Interviewer: How does a small helical protein grip a site that mixes oily patches with charges of both signs? That is the problem posed by this RNA pyrophosphohydrolase from Alphaproteobacteria.

The target sequence is MIKLYRPCVGAVIINQNNQIFLGERCGIKNSWQMPQGGIDLNESPQDAILREIEEEIGTNKIDVIKESANWHSYILPETILENVRQYWGNGVIGQRQKWFLCKFTGRDQDINLQTSHQEFFAYMWADKKTVMHYCINFKQEVYENILSEFGF

The starting minibinder is MSEEEIEELIEEVFEPLRELEKIFFEIFKKENPDLSEEELEEARKSFRIAVESAERKVEARVRRNGGGGIEMYVDDLIDLALSLLFLIEQRRQ

Predicted starting complex, target first:
């Protein structure tokens, strides 16, 4: 069996106080996560994350500071795989994520979650402990590794 | 692609998103047999909102890319499936 990982991107967005952006997913109370998304056709990972940030939190006041050295992978739970594998290529078992450390250079009033592509109903600026508290189990290793890589 | 072809592709990708809603809501019901009708209806609304969010993202992506097959939107399916699984798992805790 060939094991495949779908590529996507994520962002550790920090404010002036070195706090990390978490968004609460629409329709999913207490599902707080760092922004992430897929990569469009002919789109670089960095262009993808900047597009995702503008679409999801409504601002382009973002400086990309650092790209993660490696792709970070996780395996999807079997509940996901057994119910969705007919919709994608054989052997897909997880996602590979390239991560970016980003500095938010605006003010909180520049954040607008009410976009046409609304992903988040609410946001907070959080410390690492809070980020890891809300992180779903199968993503915890990735979140820990990337936050550690970026100095948290 | 013509507008008609774009709209047809959007509906083709919407179909599996709505199927995920059905599948994962049935799992939710089986794991929570003691919920009241009011609690079950609240959960149904949460599932529907998550699916509608995914539908908006898919439509935007189809229109930006101008086409492709369903395999181009697998990440949207995965993201929704993870969101729906999160709704199921937060009740287990």
């Amino acid at each position: 069996m060939i094991k495949l990982y779908r590529p996507c991107v994520g962002a550790v967005i920090i404010n002036q106080n070195n706090q990390i952006f978490l968004g609460e997913r629409c329709g999913i109370k207490n599902s707080w996560q760092m922004p992430q998304g897929g990569i469009d056709l002919n789109e670089s990972p960095q262009d993808a994350i900047l597009r995702e940030i503008e679409e999801e939190i409504g601002t382009n006041k973002i400086d990309v500071i650092k790209e993660s050295a490696n792709w970070h992978s996780y395996i999807l739970p079997e509940t996901i795989l057994e119910n969705v594998r007919q919709y994608w290529g054989n052997g897909v078992i997880g996602q590979r994520q390239k991560w970016f450390l980003c500095k938010f250079t605006g003010r909180d009033q520049d954040i607008n979650l009410q976009t046409s592509h609304q992903e988040f109903f609410a946001y907070m600026w959080a410390d690492k402990k809070t980020v890891m508290h809300y992180c779903i189990n199968f993503k915890q290793e990735v979140y820990e590794n990337i936050l550690s890589e970026f100095g948290f | 692609m013509s507008e008609e072809e774009i709209e047809e592709l959007i509906e083709e990708v919407f179909e599996p998103l709505r199927e995920l809603e059905k599948i994962f809501f049935e799992i939710f019901k089986k794991e929570n047999p003691d919920l009241s009708e009011e609690e079950l209806e609240e959960a149904r609304k949460s599932f529907r909102i998550a699916v509608e969010s995914a539908e908006r993202k898919v439509e935007a992506r189809v229109r930006r890319n101008g086409g492709g097959g369903i395999e181009m939107y697998v990440d949207d399916l995965i993201d929704l499936a993870l969101s729906l699984l999160f709704l199921i798992e937060q009740r287990r805790q």

Designer: It has to cover the oily patches while finding partners for any charges it buries. All structures and binding effects here are computed estimates, which only experiments could confirm.

Interviewer: Does the binder's Leu82 to Glu variant weaken or strengthen association with the target?

Designer: It strengthens it, in the prediction, and becomes the parent sequence. Leucine on the third helix rests against the target's Leu76, Ile80 and Phe138. Glutamate keeps that packing while hydrogen bonding to Tyr74 and forming a salt bridge with Lys139. This oily pocket apparently has polar partners that leucine leaves unused.

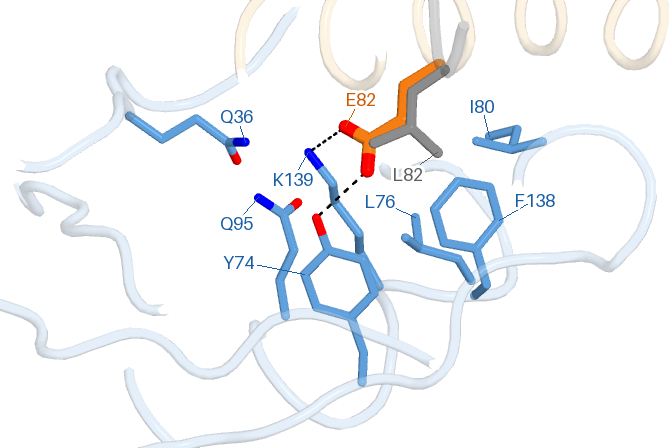
Leu82 to Glu near the target's Tyr74, Phe138 and Lys139, with the old side chain gray, the new one orange and target residues blue. These views use one predicted model apiece and draw its polar contacts as dashes; some don't hold up in repeat predictions, and the text doesn't count them.

Interviewer: Would Ala60 to Leu with Gln90 to Met make the binder better?

Designer: Probably not; it looks worse, so the parent stays. Leucine on the second helix meets the target's His117, as alanine does. Methionine gives up glutamine's hydrogen bond to the backbone of target Lys29 and only grazes Asn30. That lost bond may be the cost, though neither substitution appears alone.

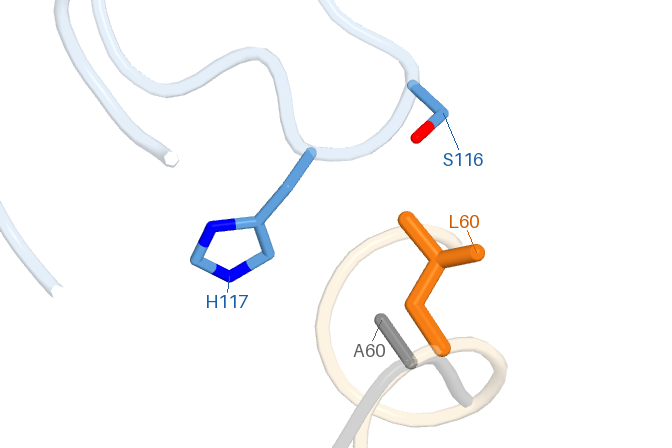
Ala60 to Leu beside the target's Ser116 and His117.

Interviewer: With Arg64 to Gln and Ala81 to Tyr, is binding tightened or loosened?

Designer: Greatly loosened, by the look of it, and we drop both. No reliable bound arrangement emerges. In the parent, Arg64 pairs with the target's Asp40 and Glu55, while Ala81 sits against its Ile80. Losing the charge or crowding that spot could each be responsible.

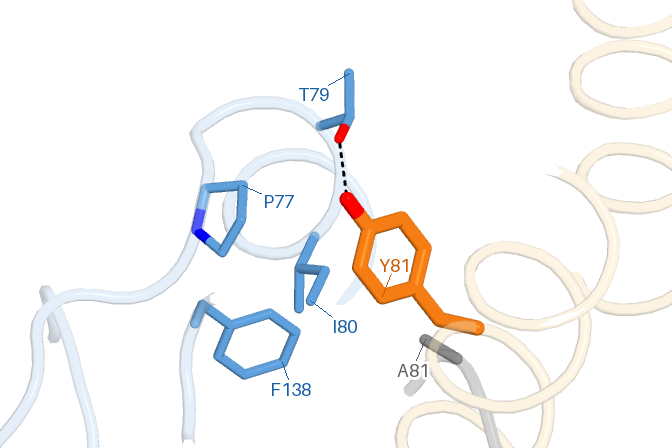
Ala81 to Tyr near the target's Pro77, Thr79, Ile80 and Phe138.

Interviewer: Is Ile23 to Glu with Glu89 to Gln likely to strengthen binding?

Designer: Yes, likely, and this becomes the parent sequence. Yet position 23, on the first helix, goes from packing against target Asn83 to brushing it. Position 89 trades a hydrogen bond with target Asn137 for light contact there and at Ile136. The contacts don't explain the gain.

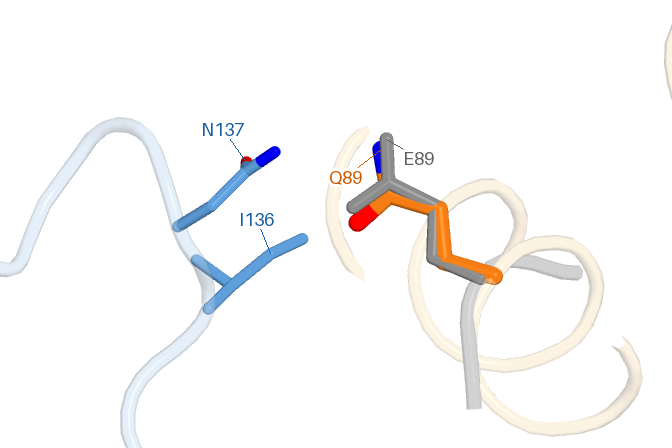
Glu89 to Gln beside the target's Ile136 and Asn137.

Interviewer: Does Leu85 to Met with Gln89 to His weaken or strengthen binding?

Designer: Neither; predicted binding is steady, and the parent stays. Methionine keeps leucine's contacts with the target's Pro77 and Ile80 and adds Thr79, while histidine finds no lasting partner. Either oily side chain seems adequate at 85.

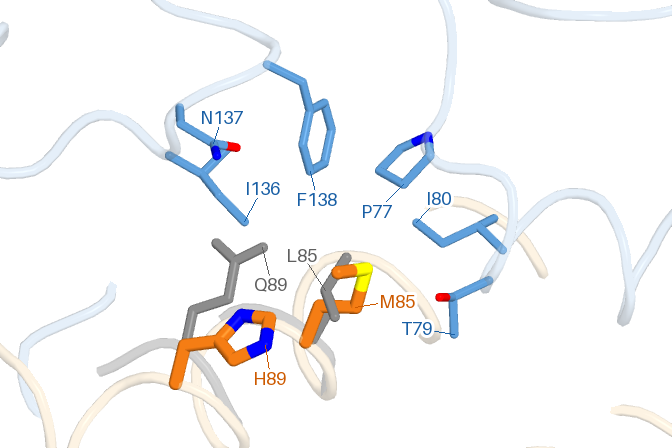
Leu85 to Met and Gln89 to His near the target's Pro77, Thr79, Ile80 and Asn137.

Interviewer: Does the variant with Ala60 to Arg and Leu87 to Tyr weaken or strengthen the association?

Designer: It is predicted to strengthen it, and both carry forward. Arginine retains the contact with target His117 and reaches Glu55 for a salt bridge, which neither alanine nor leucine can make. The binder's Tyr87 lies on target Ile28, as its leucine did. The new charge pair is a plausible reason, but tyrosine may contribute.

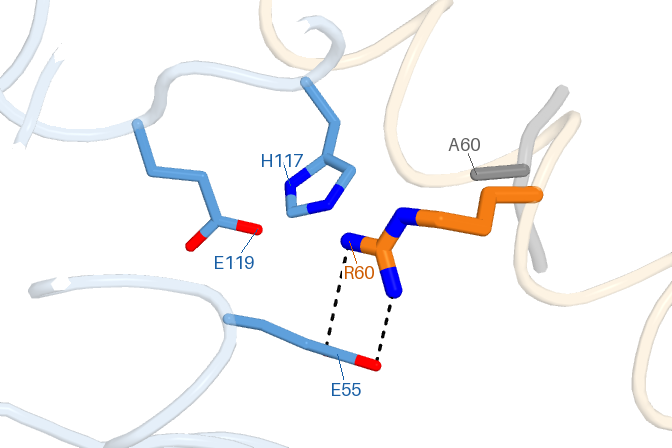
Ala60 to Arg near the target's Glu55, His117 and Glu119.

Interviewer: Would Pro16 to Glu with Ala81 to Ile improve the binder?

Designer: Probably not; it looks far worse, and neither is kept. Glutamate preserves proline's packing on the target's Tyr87 and adds a hydrogen bond, and isoleucine still meets target Ile80. However, the backbones of binder Glu71 and Met72 lose their bonds to target Arg6. Both designs that enlarge Ala81 fare badly, suggesting limited room, although each carries another substitution.

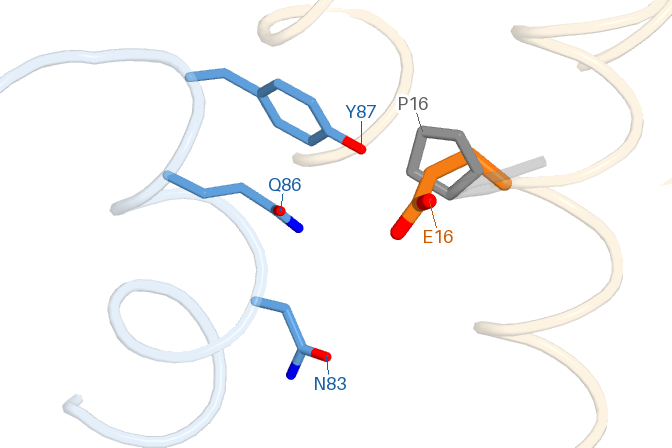
Pro16 to Glu near the target's Asn83, Gln86 and Tyr87.

Interviewer: With Glu23 to Ser and Val74 to Leu, is binding tightened or loosened?

Designer: Seemingly neither, so the parent stands. Serine removes a negative charge near the target's Glu82 and hydrogen bonds to its Asn83. Leucine, like valine, leans on the target's Tyr87 and Trp88. The tidier chemistry at 23 brings no evident benefit.

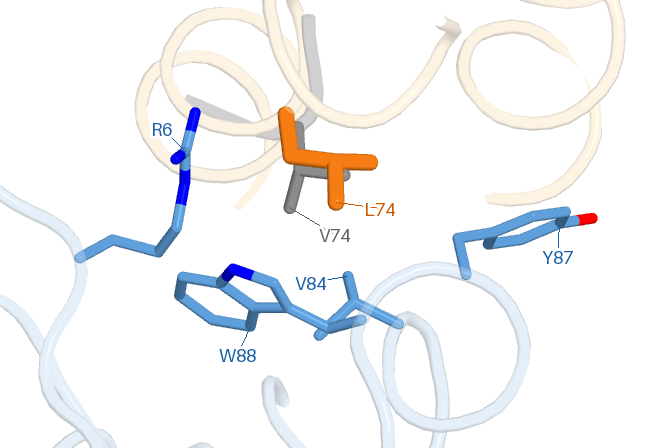
Val74 to Leu among the target's Arg6, Val84, Tyr87 and Trp88.

Interviewer: Is Asp79 to Gln likely to strengthen binding?

Designer: No, it is probably neutral, and the parent is unchanged. Aspartate hardly reaches the target's Arg25 and Gln36. The longer glutamine hydrogen bonds to Arg25, as does binder Ser83 now, but bonds that displace water need not yield a net gain.

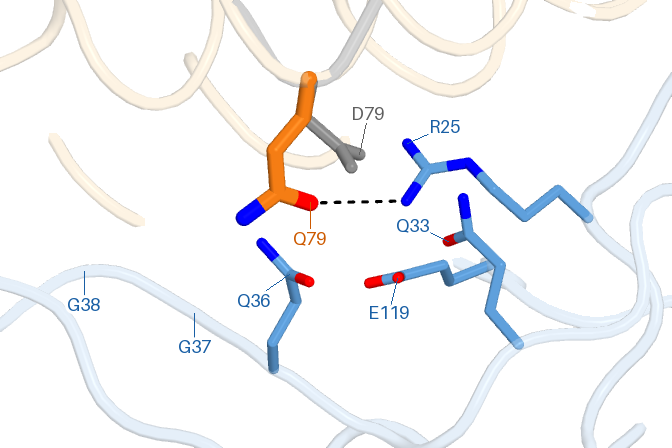
Asp79 to Gln near the target's Arg25, Gln33 and Gln36.

Interviewer: Does Val74 to Leu alone weaken or strengthen binding?

Designer: Neither, as modelled, so valine stays. Both side chains cover the target's Tyr87 and Trp88, and the extra carbon seems to add little.

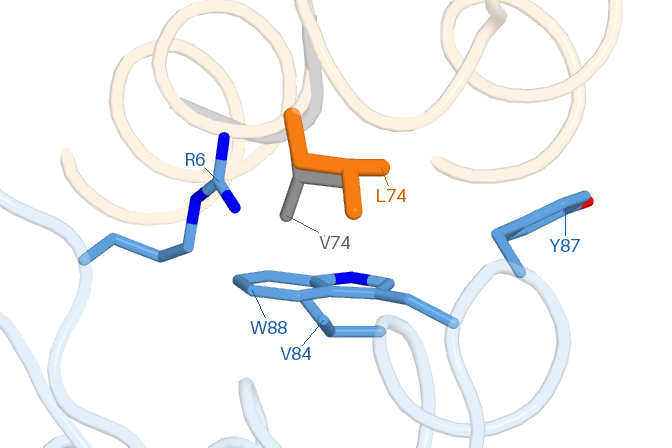
Val74 to Leu beside the target's Tyr87 and Trp88.

Interviewer: Does the Leu20 to Asn variant weaken or strengthen the association?

Designer: It weakens it sharply in the prediction, so we keep leucine. Leu20 packs against target Asn83, which asparagine scarcely touches. Farther away, binder Ile49 leaves target Phe121, and binder Met72 loses its backbone bond to target Arg6. Leucine may help seat the binder's helices, a job poorly suited to a small polar side chain.

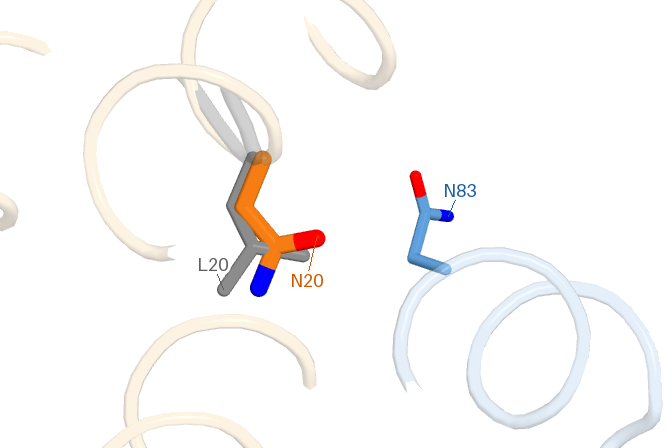
Leu20 to Asn beside the target's Asn83.

Interviewer: Would Glu23 to Lys with Val74 to Leu make the binder better?

Designer: Probably not; it looks unchanged, and we keep the parent. Lysine removes the like-charge pairing with target Glu82 and rests on Asn83, while leucine adds target Arg6 to its aromatic neighbours. Position 23 appears indifferent to charge.

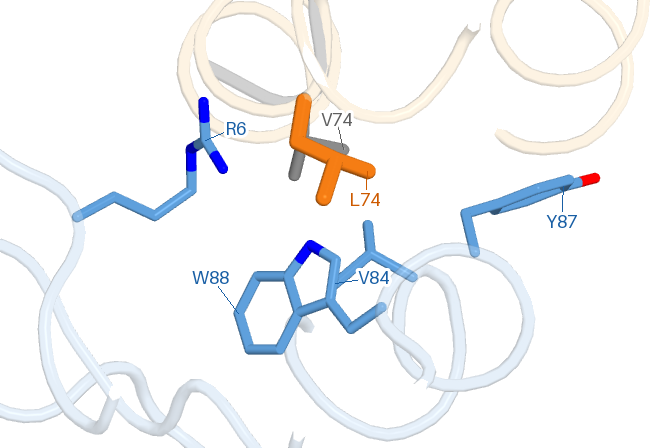
Val74 to Leu near the target's Arg6, Tyr87 and Trp88.

Interviewer: With Arg61 to Tyr and Met72 to Phe, is binding tightened or loosened?

Designer: Much loosened, it appears, with no dependable bound structure, so both are discarded. In the parent, Arg61 forms a salt bridge with target Asp40, and Met72 lies on target Leu41 while its backbone bonds to Arg6. Tyrosine cannot replace the charge, and a rigid phenyl ring may not fit where methionine bends. Either could explain it.

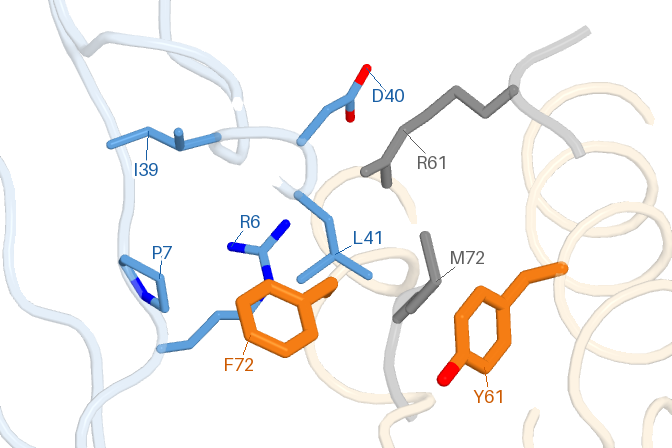
Arg61 to Tyr and Met72 to Phe near the target's Arg6, Asp40 and Leu41.

Interviewer: Is Pro16 to Ile, with the binder's Tyr87 to Leu, likely to strengthen binding?

Designer: No, it probably weakens it, and the parent stays. Isoleucine still touches the target's Tyr87 and leucine still touches its Ile28, but binder Asp75 loses its salt bridge to target Arg6. Proline may shape the first helix usefully, or tyrosine may cover Ile28 better; this pair cannot separate them.

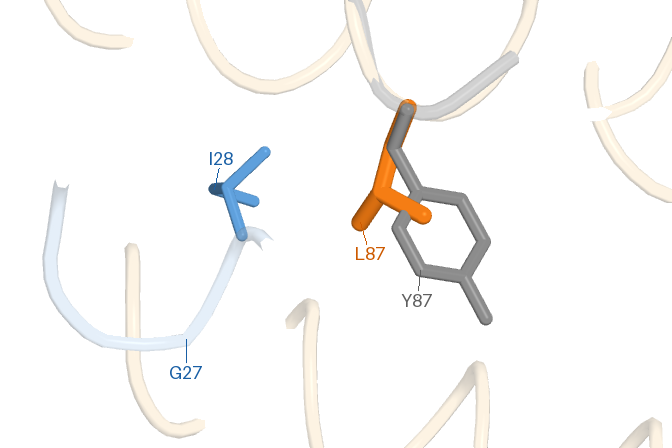
The binder's Tyr87 to Leu beside the target's Gly27 and Ile28.

Interviewer: Does Asp79 to Gln with Ser83 to Asp weaken or strengthen binding?

Designer: It strengthens predicted binding, giving a new parent sequence. Serine merely rests against target Arg25, whereas aspartate forms a salt bridge with it and hydrogen bonds to Gln33. The binder's Gln79 now bonds to the target's Gln33 and Gln36. Since Gln79 alone is neutral, Asp83 seems decisive, perhaps helped by removing the neighbouring negative charge at 79.

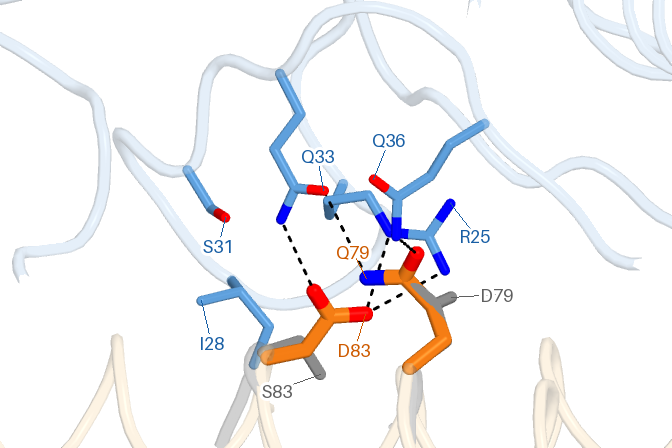
Asp79 to Gln and Ser83 to Asp near the target's Arg25, Gln33 and Gln36.

Interviewer: Does the variant with Asp75 to Tyr and Gln89 to Ile weaken or strengthen the association?

Designer: It is expected to weaken it, so neither carries forward. Aspartate pairs with target Arg6 and bonds to the backbone of Gly38. Tyrosine instead lies along the target's Leu4 to Pro7, and the binder shifts. Isoleucine gains packing on the target's Ile136 and Phe138, but added oily contact apparently cannot replace that polar anchor.

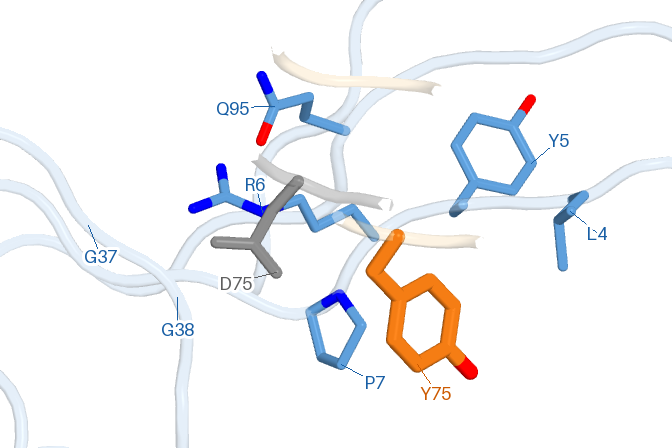
Asp75 to Tyr near the target's Leu4, Tyr5, Arg6, Pro7 and Gly38.

Interviewer: Would Ser53 to Ala with Val74 to Leu make a better binder?

Designer: Probably not; it looks unchanged, and the parent remains. Alanine loses serine's hydrogen bond to the backbone of target Gln118, but binder Arg56 picks one up there, possibly compensating. Leucine keeps the target's Arg6 and Trp88 while exchanging Tyr87 for Val92.

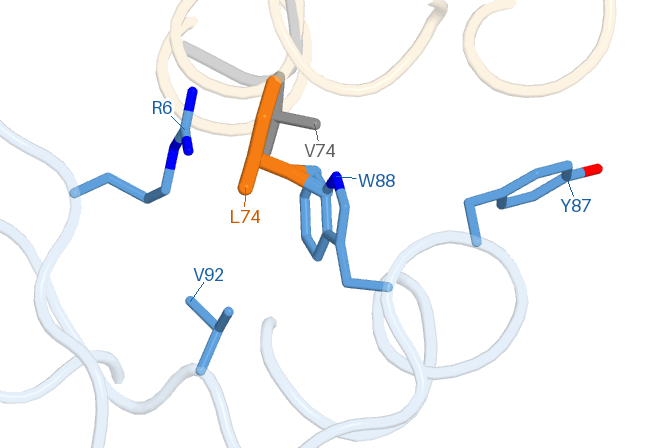
Val74 to Leu among the target's Arg6, Tyr87, Trp88 and Val92.

Interviewer: With Ser46 to Thr and Leu77 to Phe, is binding tightened or loosened?

Designer: Seemingly neither, so we retain the parent. Threonine trades a bond to the backbone of target Gly27 for packing on Ile28. Phenylalanine spreads from the target's Tyr87 onto Asn83, Val84 and Trp88, but binder Ile70 loses its contact with that tyrosine. Gains and losses may cancel.

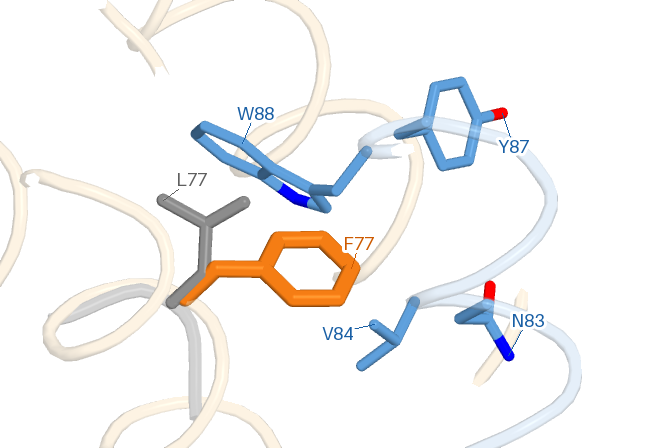
Leu77 to Phe among the target's Asn83, Val84, Tyr87 and Trp88.

Interviewer: Which design comes out best overall?

Designer: The one carrying Glu23, Arg60, Gln79, Glu82, Asp83, Tyr87 and Gln89. It is predicted to bind far better than the start, with a confidently modelled interface.

Its sequence is MSEEEIEELIEEVFEPLRELEKEFFEIFKKENPDLSEEELEEARKSFRIAVESAERKVERRVRRNGGGGIEMYVDDLIQLAEDLLFYIQQRRQ

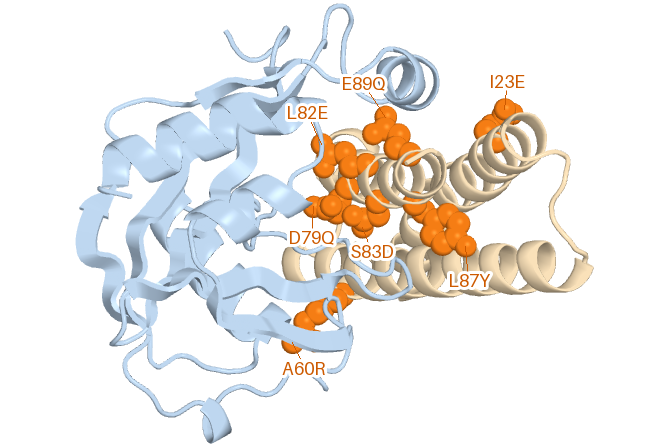
The whole final complex, with the target pale blue, the binder pale orange and side chains that differ from the start as orange spheres.

Interviewer: What does this target want from a binder?

Designer: The predictions favor charges placed beside specific partners. On the binder's third helix, that means Glu82 for target Lys139 and Tyr74, Asp83 for target Arg25 with a neutral Gln79 nearby, and Asp75 for target Arg6. On the second helix, they favor arginines at 60, 61 and 64 facing the target's Glu55 and Asp40.

Around these, they favor oily packing from binder Leu20, Val74, Leu77 and Leu85, while binder positions 23 and 74 tolerate some variety. They argue against making Leu20 small and polar. More tentatively, because the evidence comes from paired substitutions, they favor keeping the binder's Pro16, Met72, Tyr87 and Gln90, and avoiding bulk at 81 or aromatic rings in place of the charged anchors.